Reading an antibody interface with hemolysin 4, swap by swap

The starting design is an antibody Fv that sets loops from both VH and VL against the ricin B-type lectin domain of hemolysin 4 from Aeromonas salmonicida. Every structure and every effect on binding described here is computed, not measured.

Target: RPVNLQLGGFDNRCLSAGAEHGLSAVTCDETSAAQSFIYDQYGRYVSALDTRRCLDGNNLGQLQSCRLSLGQRWEWKADSDALSNLSAHQLL

Starting design: VH: QVQLVQSGAEVKKPGSSVKVSCKASGYTFTSSGISWVRQAPGQGLEWIGGIILRSGKINYNAKFQGRVTITVDKSTTTAYMELSSLRSEDTAVYFCARLPPGLFPYLMNVWGQGTTVTVSS VL: DIQMTQSPSSLSASVGDRVTITCKASQSINSFLAWYQQKPGKAPKFLIEAASWLLSGVPDRFSGSGSGTDFTLTISSLQPEDFATYFCQQLFNYPITFGQGTKLEIK

Folding the sequences together gives this model.
Amino acid sequence: RPVNLQLGGFDNRCLSAGAEHGLSAVTCDETSAAQSFIYDQYGRYVSALDTRRCLDGNNLGQLQSCRLSLGQRWEWKADSDALSNLSAHQLL
Amino acid sequence: QVQLVQSGAEVKKPGSSVKVSCKASGYTFTSSGISWVRQAPGQGLEWIGGIILRSGKINYNAKFQGRVTITVDKSTTTAYMELSSLRSEDTAVYFCARLPPGLFPYLMNVWGQGTTVTVSS
Amino acid sequence: DIQMTQSPSSLSASVGDRVTITCKASQSINSFLAWYQQKPGKAPKFLIEAASWLLSGVPDRFSGSGSGTDFTLTISSLQPEDFATYFCQQLFNYPITFGQGTKLEIK
Repeated sequence: RPVNLQLGGFDNRCLSAGAEHGLSAVTCDETSAAQSFIYDQYGRYVSALDTRRCLDGNNLGQLQSCRLSLGQRWEWKADSDALSNLSAHQLL
Repeated sequence: QVQLVQSGAEVKKPGSSVKVSCKASGYTFTSSGISWVRQAPGQGLEWIGGIILRSGKINYNAKFQGRVTITVDKSTTTAYMELSSLRSEDTAVYFCARLPPGLFPYLMNVWGQGTTVTVSS
Repeated sequence: DIQMTQSPSSLSASVGDRVTITCKASQSINSFLAWYQQKPGKAPKFLIEAASWLLSGVPDRFSGSGSGTDFTLTISSLQPEDFATYFCQQLFNYPITFGQGTKLEIK
């Protein structure tokens, strides 16, 4: 079930994949596959454009090849109203 | 538009308390958090604490634990920071800032204008 | 606590110069870093999140890079309005911490 990843800015900006898997912030568009991500059973955000590519906390400028690493695993934290990357010390 | 408007400057004596207000407008108040940061004259930024309104979670910088209280009034969309047992080194500009939900829990995307607190005898 | 160390603490430069400001974290913070600009008497202004993502409306002469512990803010051609103090902030863990700031002055 695809989702958009919204940034905290004022401009209704969402994370979008582009050329060579580069990531940028653009106006949110729920119909854009470039802005669509699938949260998988391993806690990764997988690109709907290229399901071999994952959001990686160690490089937020570019999607990386999907792998089972803590840097690609995410969970939503209600206590902070934000995503938390599992490579972080702050696992609660 | 999103706006944070703070209460006016305060002059306080050592040992007293100050309570700074931060009125939010232009967004759903309970959908974001509020953080408090201070800046002593000519110095950098120092985080005091913050509140995530959706969960009610409050986090304080350990440096201020025991002297600072952060509260909110949802009916007036106003956050408050009270600092007690004031000392001269508490002289600073106190800012509130909005903590939006999203990829980063600690991003401060909108700041209030600042409230100057002067502690002198 | 995650300590953020900026360098240099101050920098003199001329309009048109390329300037680079660095920020070092005491432990890995992935790409979880923001940059702020502050002019005298004003609140900080948010510029960059995720080490490299510019806020809409920020001029493209500003750029950020880095991951792990070492981060840079670059202004490719300095303009008169860019003379300010710049702070980095980690977005990784409590307590929230900032770099000490880099004051950019006109030469």

Numbering runs sequentially along each chain shown. Binder residues carry a VH or VL label, and unlabelled residues belong to the target.

CDR-H3 lies along a target strand, where VH Gly102 makes backbone hydrogen bonds with Asp81 and Leu83, and VH Leu103 rests against Leu7 and Leu83. Nearby, VH Arg54 forms a salt bridge with Asp81. VH Phe104 and VL Ser31, Phe32, Ala50 and Trp53 gather around a target loop at Leu60.

1. The first mutant combines VH S55D, VL S31T and VL N93E. VH Ser55 grazes Ala78 and Asp79, VL Ser31 touches Leu60 and hydrogen-bonds to the backbone of Gly57 and Asn58, and VL Asn93 has no lasting contact. Do these swaps make the association less stable? Prediction: yes, far less stable, so the start remains the working design. The mutant cannot be placed reliably on the target. An aspartate near Asp79 may be repelled, or threonine may crowd the target loop, but no one swap can be blamed.

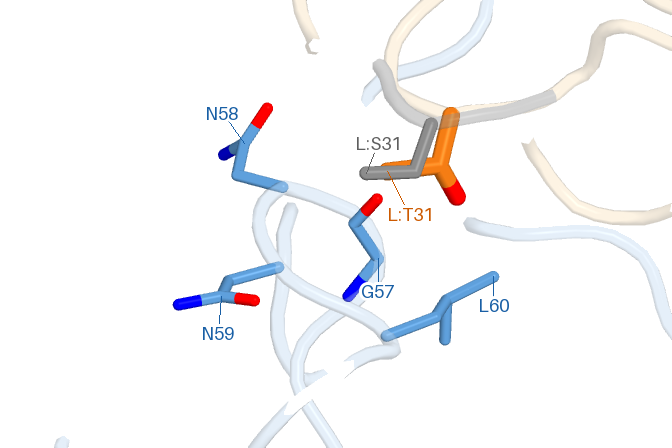
VL S31T laid onto the starting pose beside target Gly57, Asn58, Asn59 and Leu60, with the old side chain gray, the new one orange and target residues blue. Only one of the repeated predictions is pictured each time, with dashes for its possible hydrogen bonds; the description keeps to bonds found in a majority of the models.

2. VL L55E replaces a CDR-L2 leucine that has no consistent target contact. Would this mutant bind more weakly than the working design, or more strongly? Prediction: more strongly, most likely, and it becomes the working design. The glutamate just reaches Arg13, and VL Phe32 gains contact with Ala88. Opposite charges attract even without close packing, which may explain the gain.

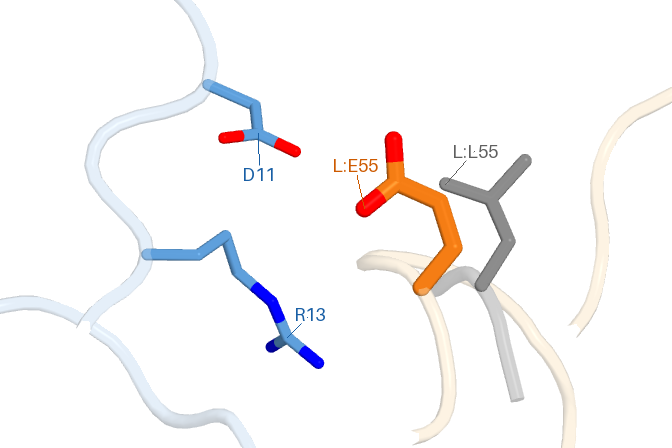
VL L55E near target Asp11 and Arg13.

3. VH S32H enlarges a CDR-H1 serine that does not steadily engage the target. How does the mutant compare with the working design? Prediction: it binds comparably, and the swap is not kept. Histidine finds no regular partner either, so there appears to be little to gain or lose in this setting.

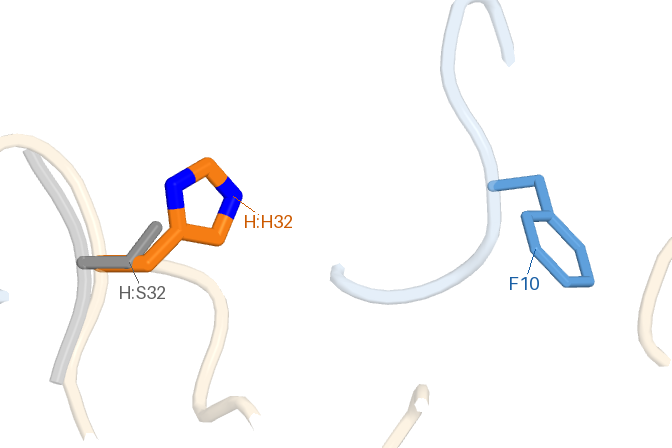
VH S32H with target Phe10.

4. VL W53I changes the CDR-L2 tryptophan that lies against Leu7, Leu15, Leu23 and Leu60 and hydrogen-bonds to the Leu60 backbone. What outcome should we expect? Prediction: probably much diminished binding, so the tryptophan stays. No dependable pose emerges. Isoleucine is also hydrophobic, but it has no side-chain hydrogen-bond donor and presumably cannot span this broad leucine patch.

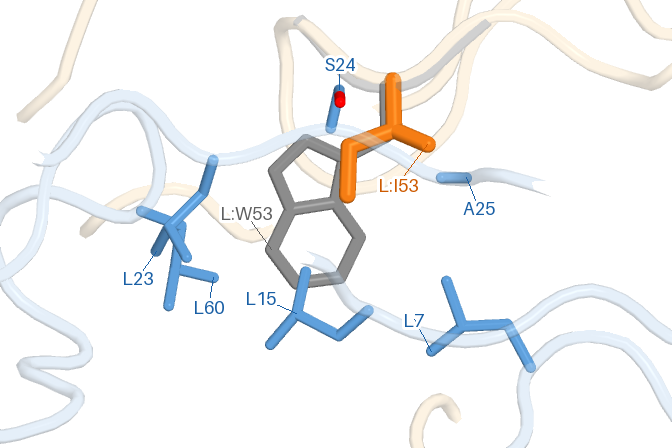
VL W53I laid onto the working design's pose among target Leu7, Leu15, Leu23 and Leu60.

5. VL F32K puts lysine in place of a CDR-L1 ring that contacts Gly57, Leu60, Asn85 and Ala88. Does the mutant gain or lose affinity? Prediction: it loses a great deal and is set aside. Its position on the target is too uncertain to assign contacts. A likely cause is the loss of a flat packing surface, compounded by the cost of burying a charge between Leu60 and Ala88.

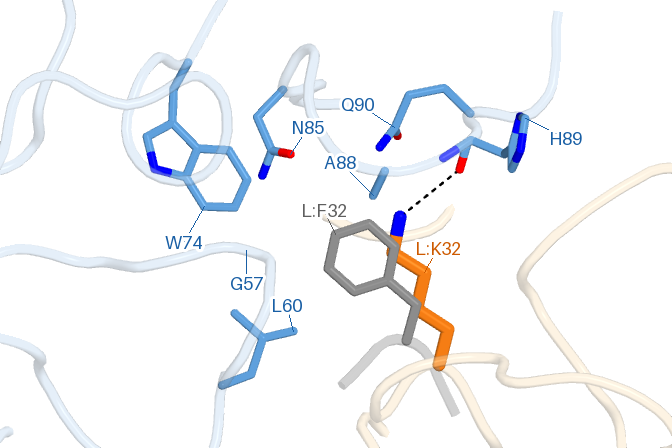
VL F32K with target Gly57, Leu60, Trp74, Asn85 and Ala88.

6. VH S55R alters a CDR-H2 serine that, in the working design, sits against Asp79 and hydrogen-bonds to its backbone. Would skipping this swap mean missing a better binder? Prediction: no, binding declines, and serine stays. Arginine leans on Ala78 and Asp79 without that hydrogen bond or a salt bridge of its own. VL Glu55 pairs with Arg13, but VH Ile52 loses Asp79 and VH Pro101 loses Asp81. A close fit to this short target helix seems to matter more than complementary charge.

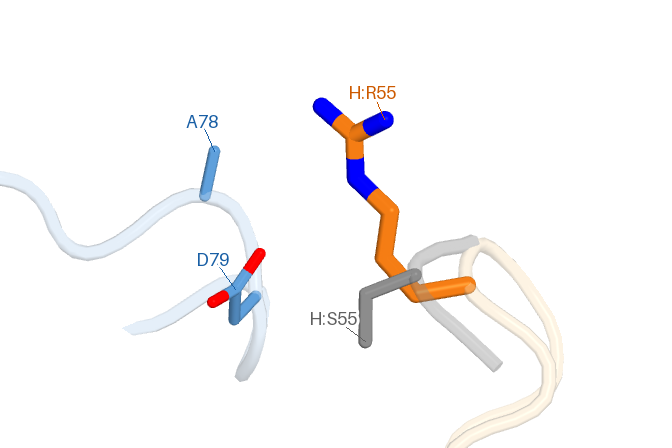
VH S55R beside target Ala78 and Asp79.

7. VH K57N removes the charge from a CDR-H2 lysine that only brushes Asp79. Does it make the association less stable? Prediction: no, stability is about the same, and the working design stands. Asparagine brushes Asp79 too, while VH Asn109 loses its hydrogen bond to the Gly8 backbone. The lysine's charge probably contributes little at this edge.

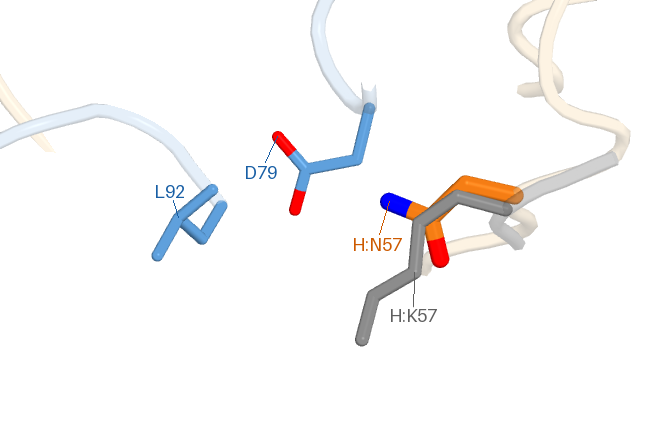
VH K57N with target Asp79 and Leu92.

8. VH I52R, VH K57T and VH L103F come together. VH Ile52 contacts Asp79, Ser80 and Asp81, VH Lys57 skims Asp79, and VH Leu103 nestles against Leu7, Trp74 and Leu83. Is binding weaker or stronger? Prediction: probably neither, and none of the swaps is kept. Phenylalanine retains the leucine's partners and adds target Leu5 and Leu55, but arginine only grazes the helix and threonine has no lasting contact. VL Trp53 also loses Leu23, and VH Asn109 its bond to Gly8. The gains and losses may cancel.

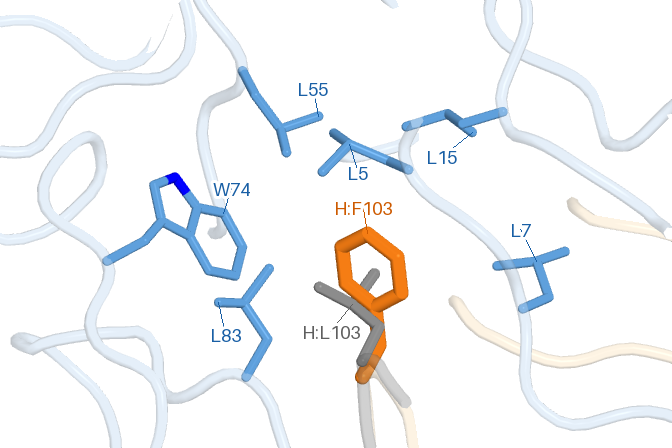
VH L103F among target Leu5, Leu7, Leu15, Leu55, Trp74 and Leu83.

9. This mutant carries VH T28K, VH R54I and VL F32L. VH Thr28 has no regular partner, VH Arg54 pairs with Asp81, and VL Phe32 touches Gly57, Leu60, Asn85 and Ala88. How does it compare with the working design? Prediction: it binds far worse and is discarded. No trustworthy arrangement of the complex results. Removing both a salt bridge and an aromatic ring is a plausible cause, though their shares cannot be separated.

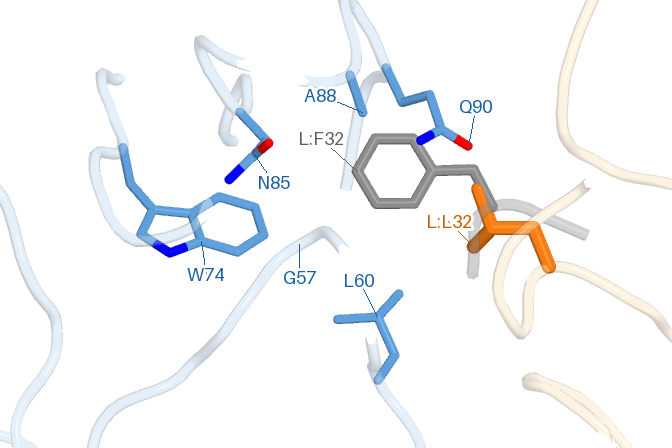
VL F32L with target Gly57, Leu60, Trp74, Asn85 and Ala88.

10. VH R98W replaces a CDR-H3 arginine in faint contact with the target loop at Gly8, Gly9 and Phe10. What is the expected outcome? Prediction: probably unchanged binding, so arginine stays. Tryptophan settles against Gly9 and Phe10, and VL Glu55 forms a salt bridge with Arg13, but VH Asn109 loses its bond to Gly8. The added contacts apparently do no more than offset what is given up.

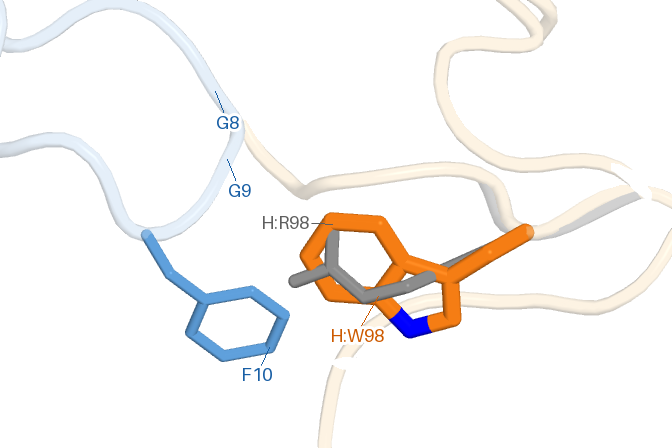
VH R98W beside target Gly8, Gly9 and Phe10.

11. VL W53V substitutes valine for the tryptophan that covers Leu7, Leu15, Leu23 and Leu60 and bonds to the Leu60 backbone. Is affinity gained or lost? Prediction: much is lost, and the swap is rejected. As with isoleucine, the pose is unresolved. Valine is smaller still, which supports the inference that this patch needs the indole's breadth, its hydrogen bond, or both.

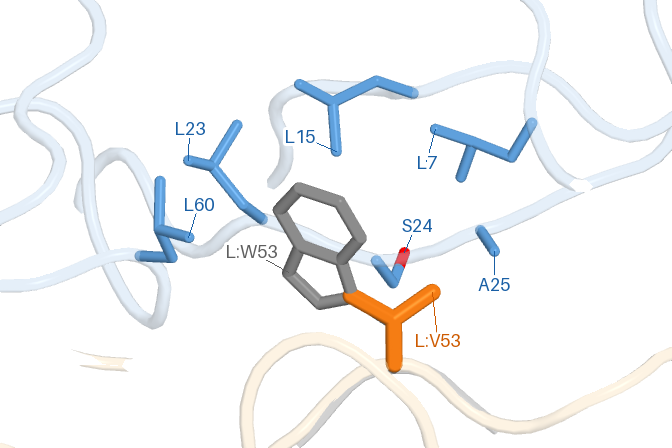
VL W53V laid onto the working design's pose among target Leu7, Leu15, Leu23 and Leu60.

12. VH P101K changes a CDR-H3 proline that rests on Asp81. Would leaving it out mean missing a better binder? Prediction: no, it binds about the same, and proline stays. Lysine touches Asp81 without forming a salt bridge. VL Glu55 pairs with Arg13, but the hydrogen bonds from VH Gly102 to Asp81 and VH Asn109 to Gly8 disappear, as does VH Ile52's contact with Asp79. Any benefit from the charge may be spent on a looser loop.

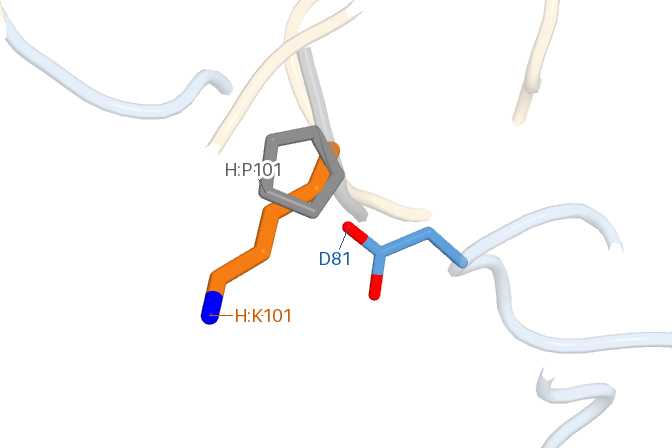
VH P101K beside target Asp81.

13. VH Y106L trims a CDR-H3 tyrosine that makes no consistent contact. Does the association become less stable? Prediction: no, it becomes far more stable, and this mutant is the new working design. Leucine meets Leu91, and new hydrogen bonds join VH Arg98 to Gly8, VH Leu103 to Gln90 and VL Asn30 to Gly57. Bonds from VL Asn30 to Ser87 and VL Ser31 to Gly57 are lost, along with VH Ile52's contact with Asp79. Such scattered changes suggest that the smaller side chain lets the whole interface settle differently.

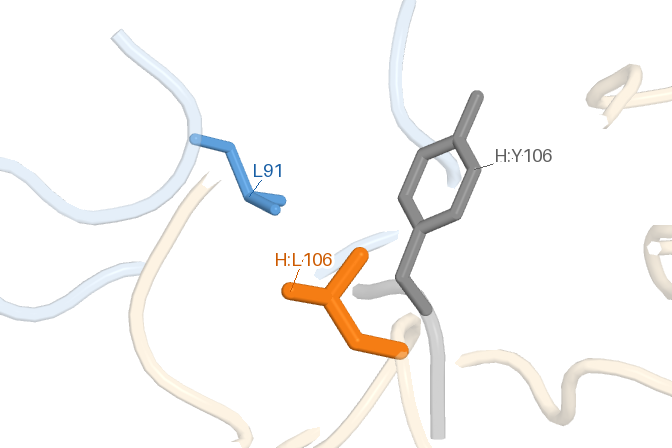
VH Y106L with target Leu91.

14. Next come VH S55K, VH N109D and VL E55Q together. VH Ser55 bonds to the Asp79 backbone, VH Asn109 now grazes Gly8 and Phe10, and VL Glu55 forms a salt bridge with Arg13 while lying near the like-charged Asp11. Would binding be weaker or stronger? Prediction: much weaker, most likely, so none is kept. Lysine touches Asp79 without the hydrogen bond, aspartate only skims the Gly8 loop, and glutamine holds Arg13 by a hydrogen bond alone. VH Leu103 also loses its bond to Gln90. Weakened polar contacts could explain the drop, but no swap is isolated.

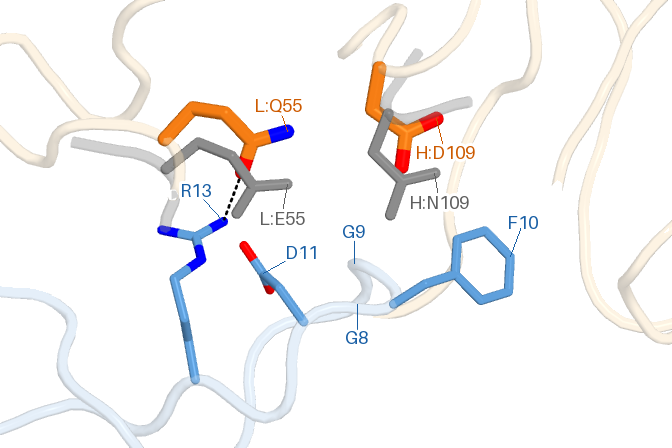
VL E55Q and VH N109D with target Gly8, Gly9, Phe10, Asp11 and Arg13.

15. VL W53I is now made in the design carrying VH Leu106. Here the tryptophan covers the leucine patch plus Ser24 and bonds to the backbones of Leu23 and Leu60. How does the mutant compare? Prediction: it binds far worse, and tryptophan stays. Isoleucine reaches only Ala25. Although some contacts appear elsewhere, including VH Leu107 on Gly8, the hydrogen bonds noted as new in mutant 13 vanish. The indole probably helps seat the other loops as well as covering its own patch.

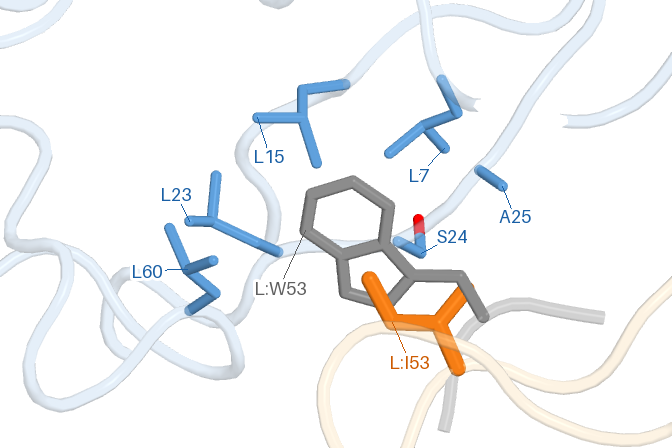
VL W53I with target Leu7, Leu15, Leu23, Ser24, Ala25 and Leu60.

16. VH S31D, VH F104L and VH L106W are combined. VH Ser31 lightly touches Asp81, VH Phe104 lies on Leu60, and VH Leu106 contacts Leu91. What outcome is expected? Prediction: probably greatly diminished binding, so the working design stands. Aspartate stays near Asp81 and the new leucine still meets Leu60, but tryptophan finds no steady partner, and VH Arg98 loses its bond to Gly8. Renewed bulk at VH 106 would fit the result with tyrosine, though charge repulsion or thinner cover over Leu60 may also contribute.

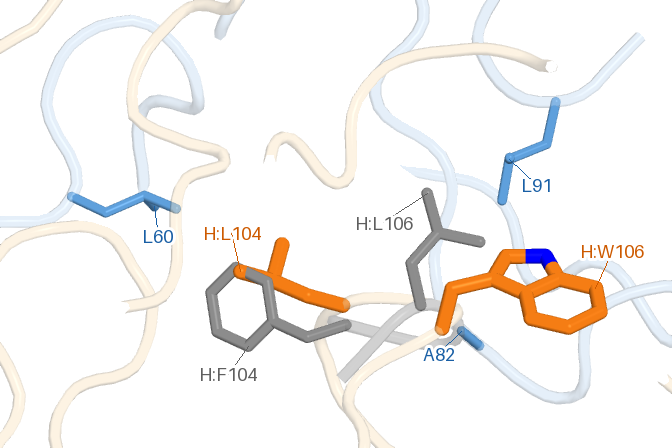
VH F104L and VH L106W with target Leu60, Ala82 and Leu91.

17. This mutant joins VH S32H, VL S31H and VL F92I. VH Ser32 now grazes Asp81, VL Ser31 touches Leu60 and bonds to its backbone, and VL Phe92 rests on Ala88 with a backbone bond to Leu91. Does it gain or lose affinity? Prediction: it gains, and all three swaps are carried forward. VH His32 bonds to the Gly8 backbone, while VH Arg98 trades that bond for a salt bridge with Asp11. VL His31 keeps its hold on Leu60 and adds Asn59, and VL Ile92 retains only Ala88. The histidines' longer reach may help, but VH S32H alone was neutral in an earlier design, and credit belongs to the set.

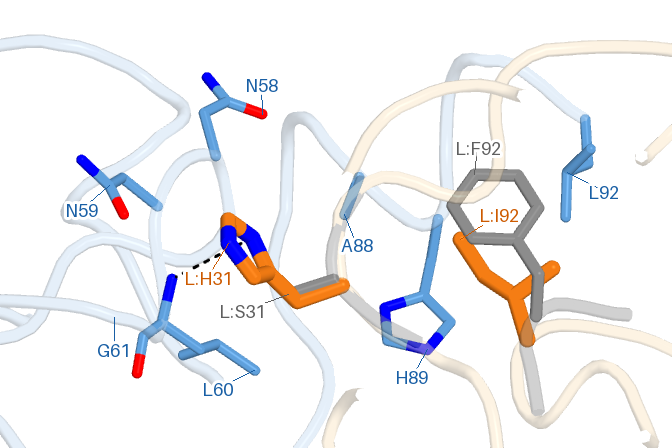
VL S31H and VL F92I with target Asn58, Asn59, Leu60, Ala88 and His89.

Mutant 17 ranks best in the series, with a confidently modelled interface and far better predicted binding than the start. It carries VH S32H and Y106L, plus VL S31H, L55E and F92I.

Final design: VH: QVQLVQSGAEVKKPGSSVKVSCKASGYTFTSHGISWVRQAPGQGLEWIGGIILRSGKINYNAKFQGRVTITVDKSTTTAYMELSSLRSEDTAVYFCARLPPGLFPLLMNVWGQGTTVTVSS VL: DIQMTQSPSSLSASVGDRVTITCKASQSINHFLAWYQQKPGKAPKFLIEAASWLESGVPDRFSGSGSGTDFTLTISSLQPEDFATYFCQQLINYPITFGQGTKLEIK

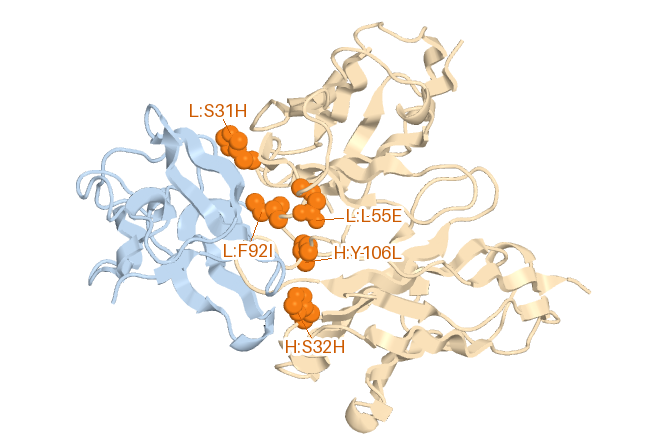
The whole final complex, with the target pale blue, the binder pale orange and side chains that differ from the start as orange spheres.

The predictions favor a binder that surrounds target Leu60 with aromatic side chains. The clearest preference is tryptophan at VL 53, spanning the leucine patch and bonding to its backbone, followed by phenylalanine at VL 32. VH Phe104 and VL His31 complete this cover, though neither is tested alone. In CDR-H3, the best design pairs VH Gly102 with the target strand and keeps a hydrophobic residue at VH 103. Leucine is strongly favored over tyrosine at VH 106, perhaps for its size, since its Leu91 contact is not evident in the final complex.

Around that core, the predictions favor glutamate at VL 55 facing Arg13 and a small hydrogen-bonding serine at VH 55 against Asp79. The best design also sets VH Arg54 and VH Arg98 opposite Asp81 and Asp11. The predictions argue against small branched residues at VL 53, lysine at VL 32, bulky aromatics at VH 106, and long basic side chains at VH 55, however inviting the neighboring aspartate looks.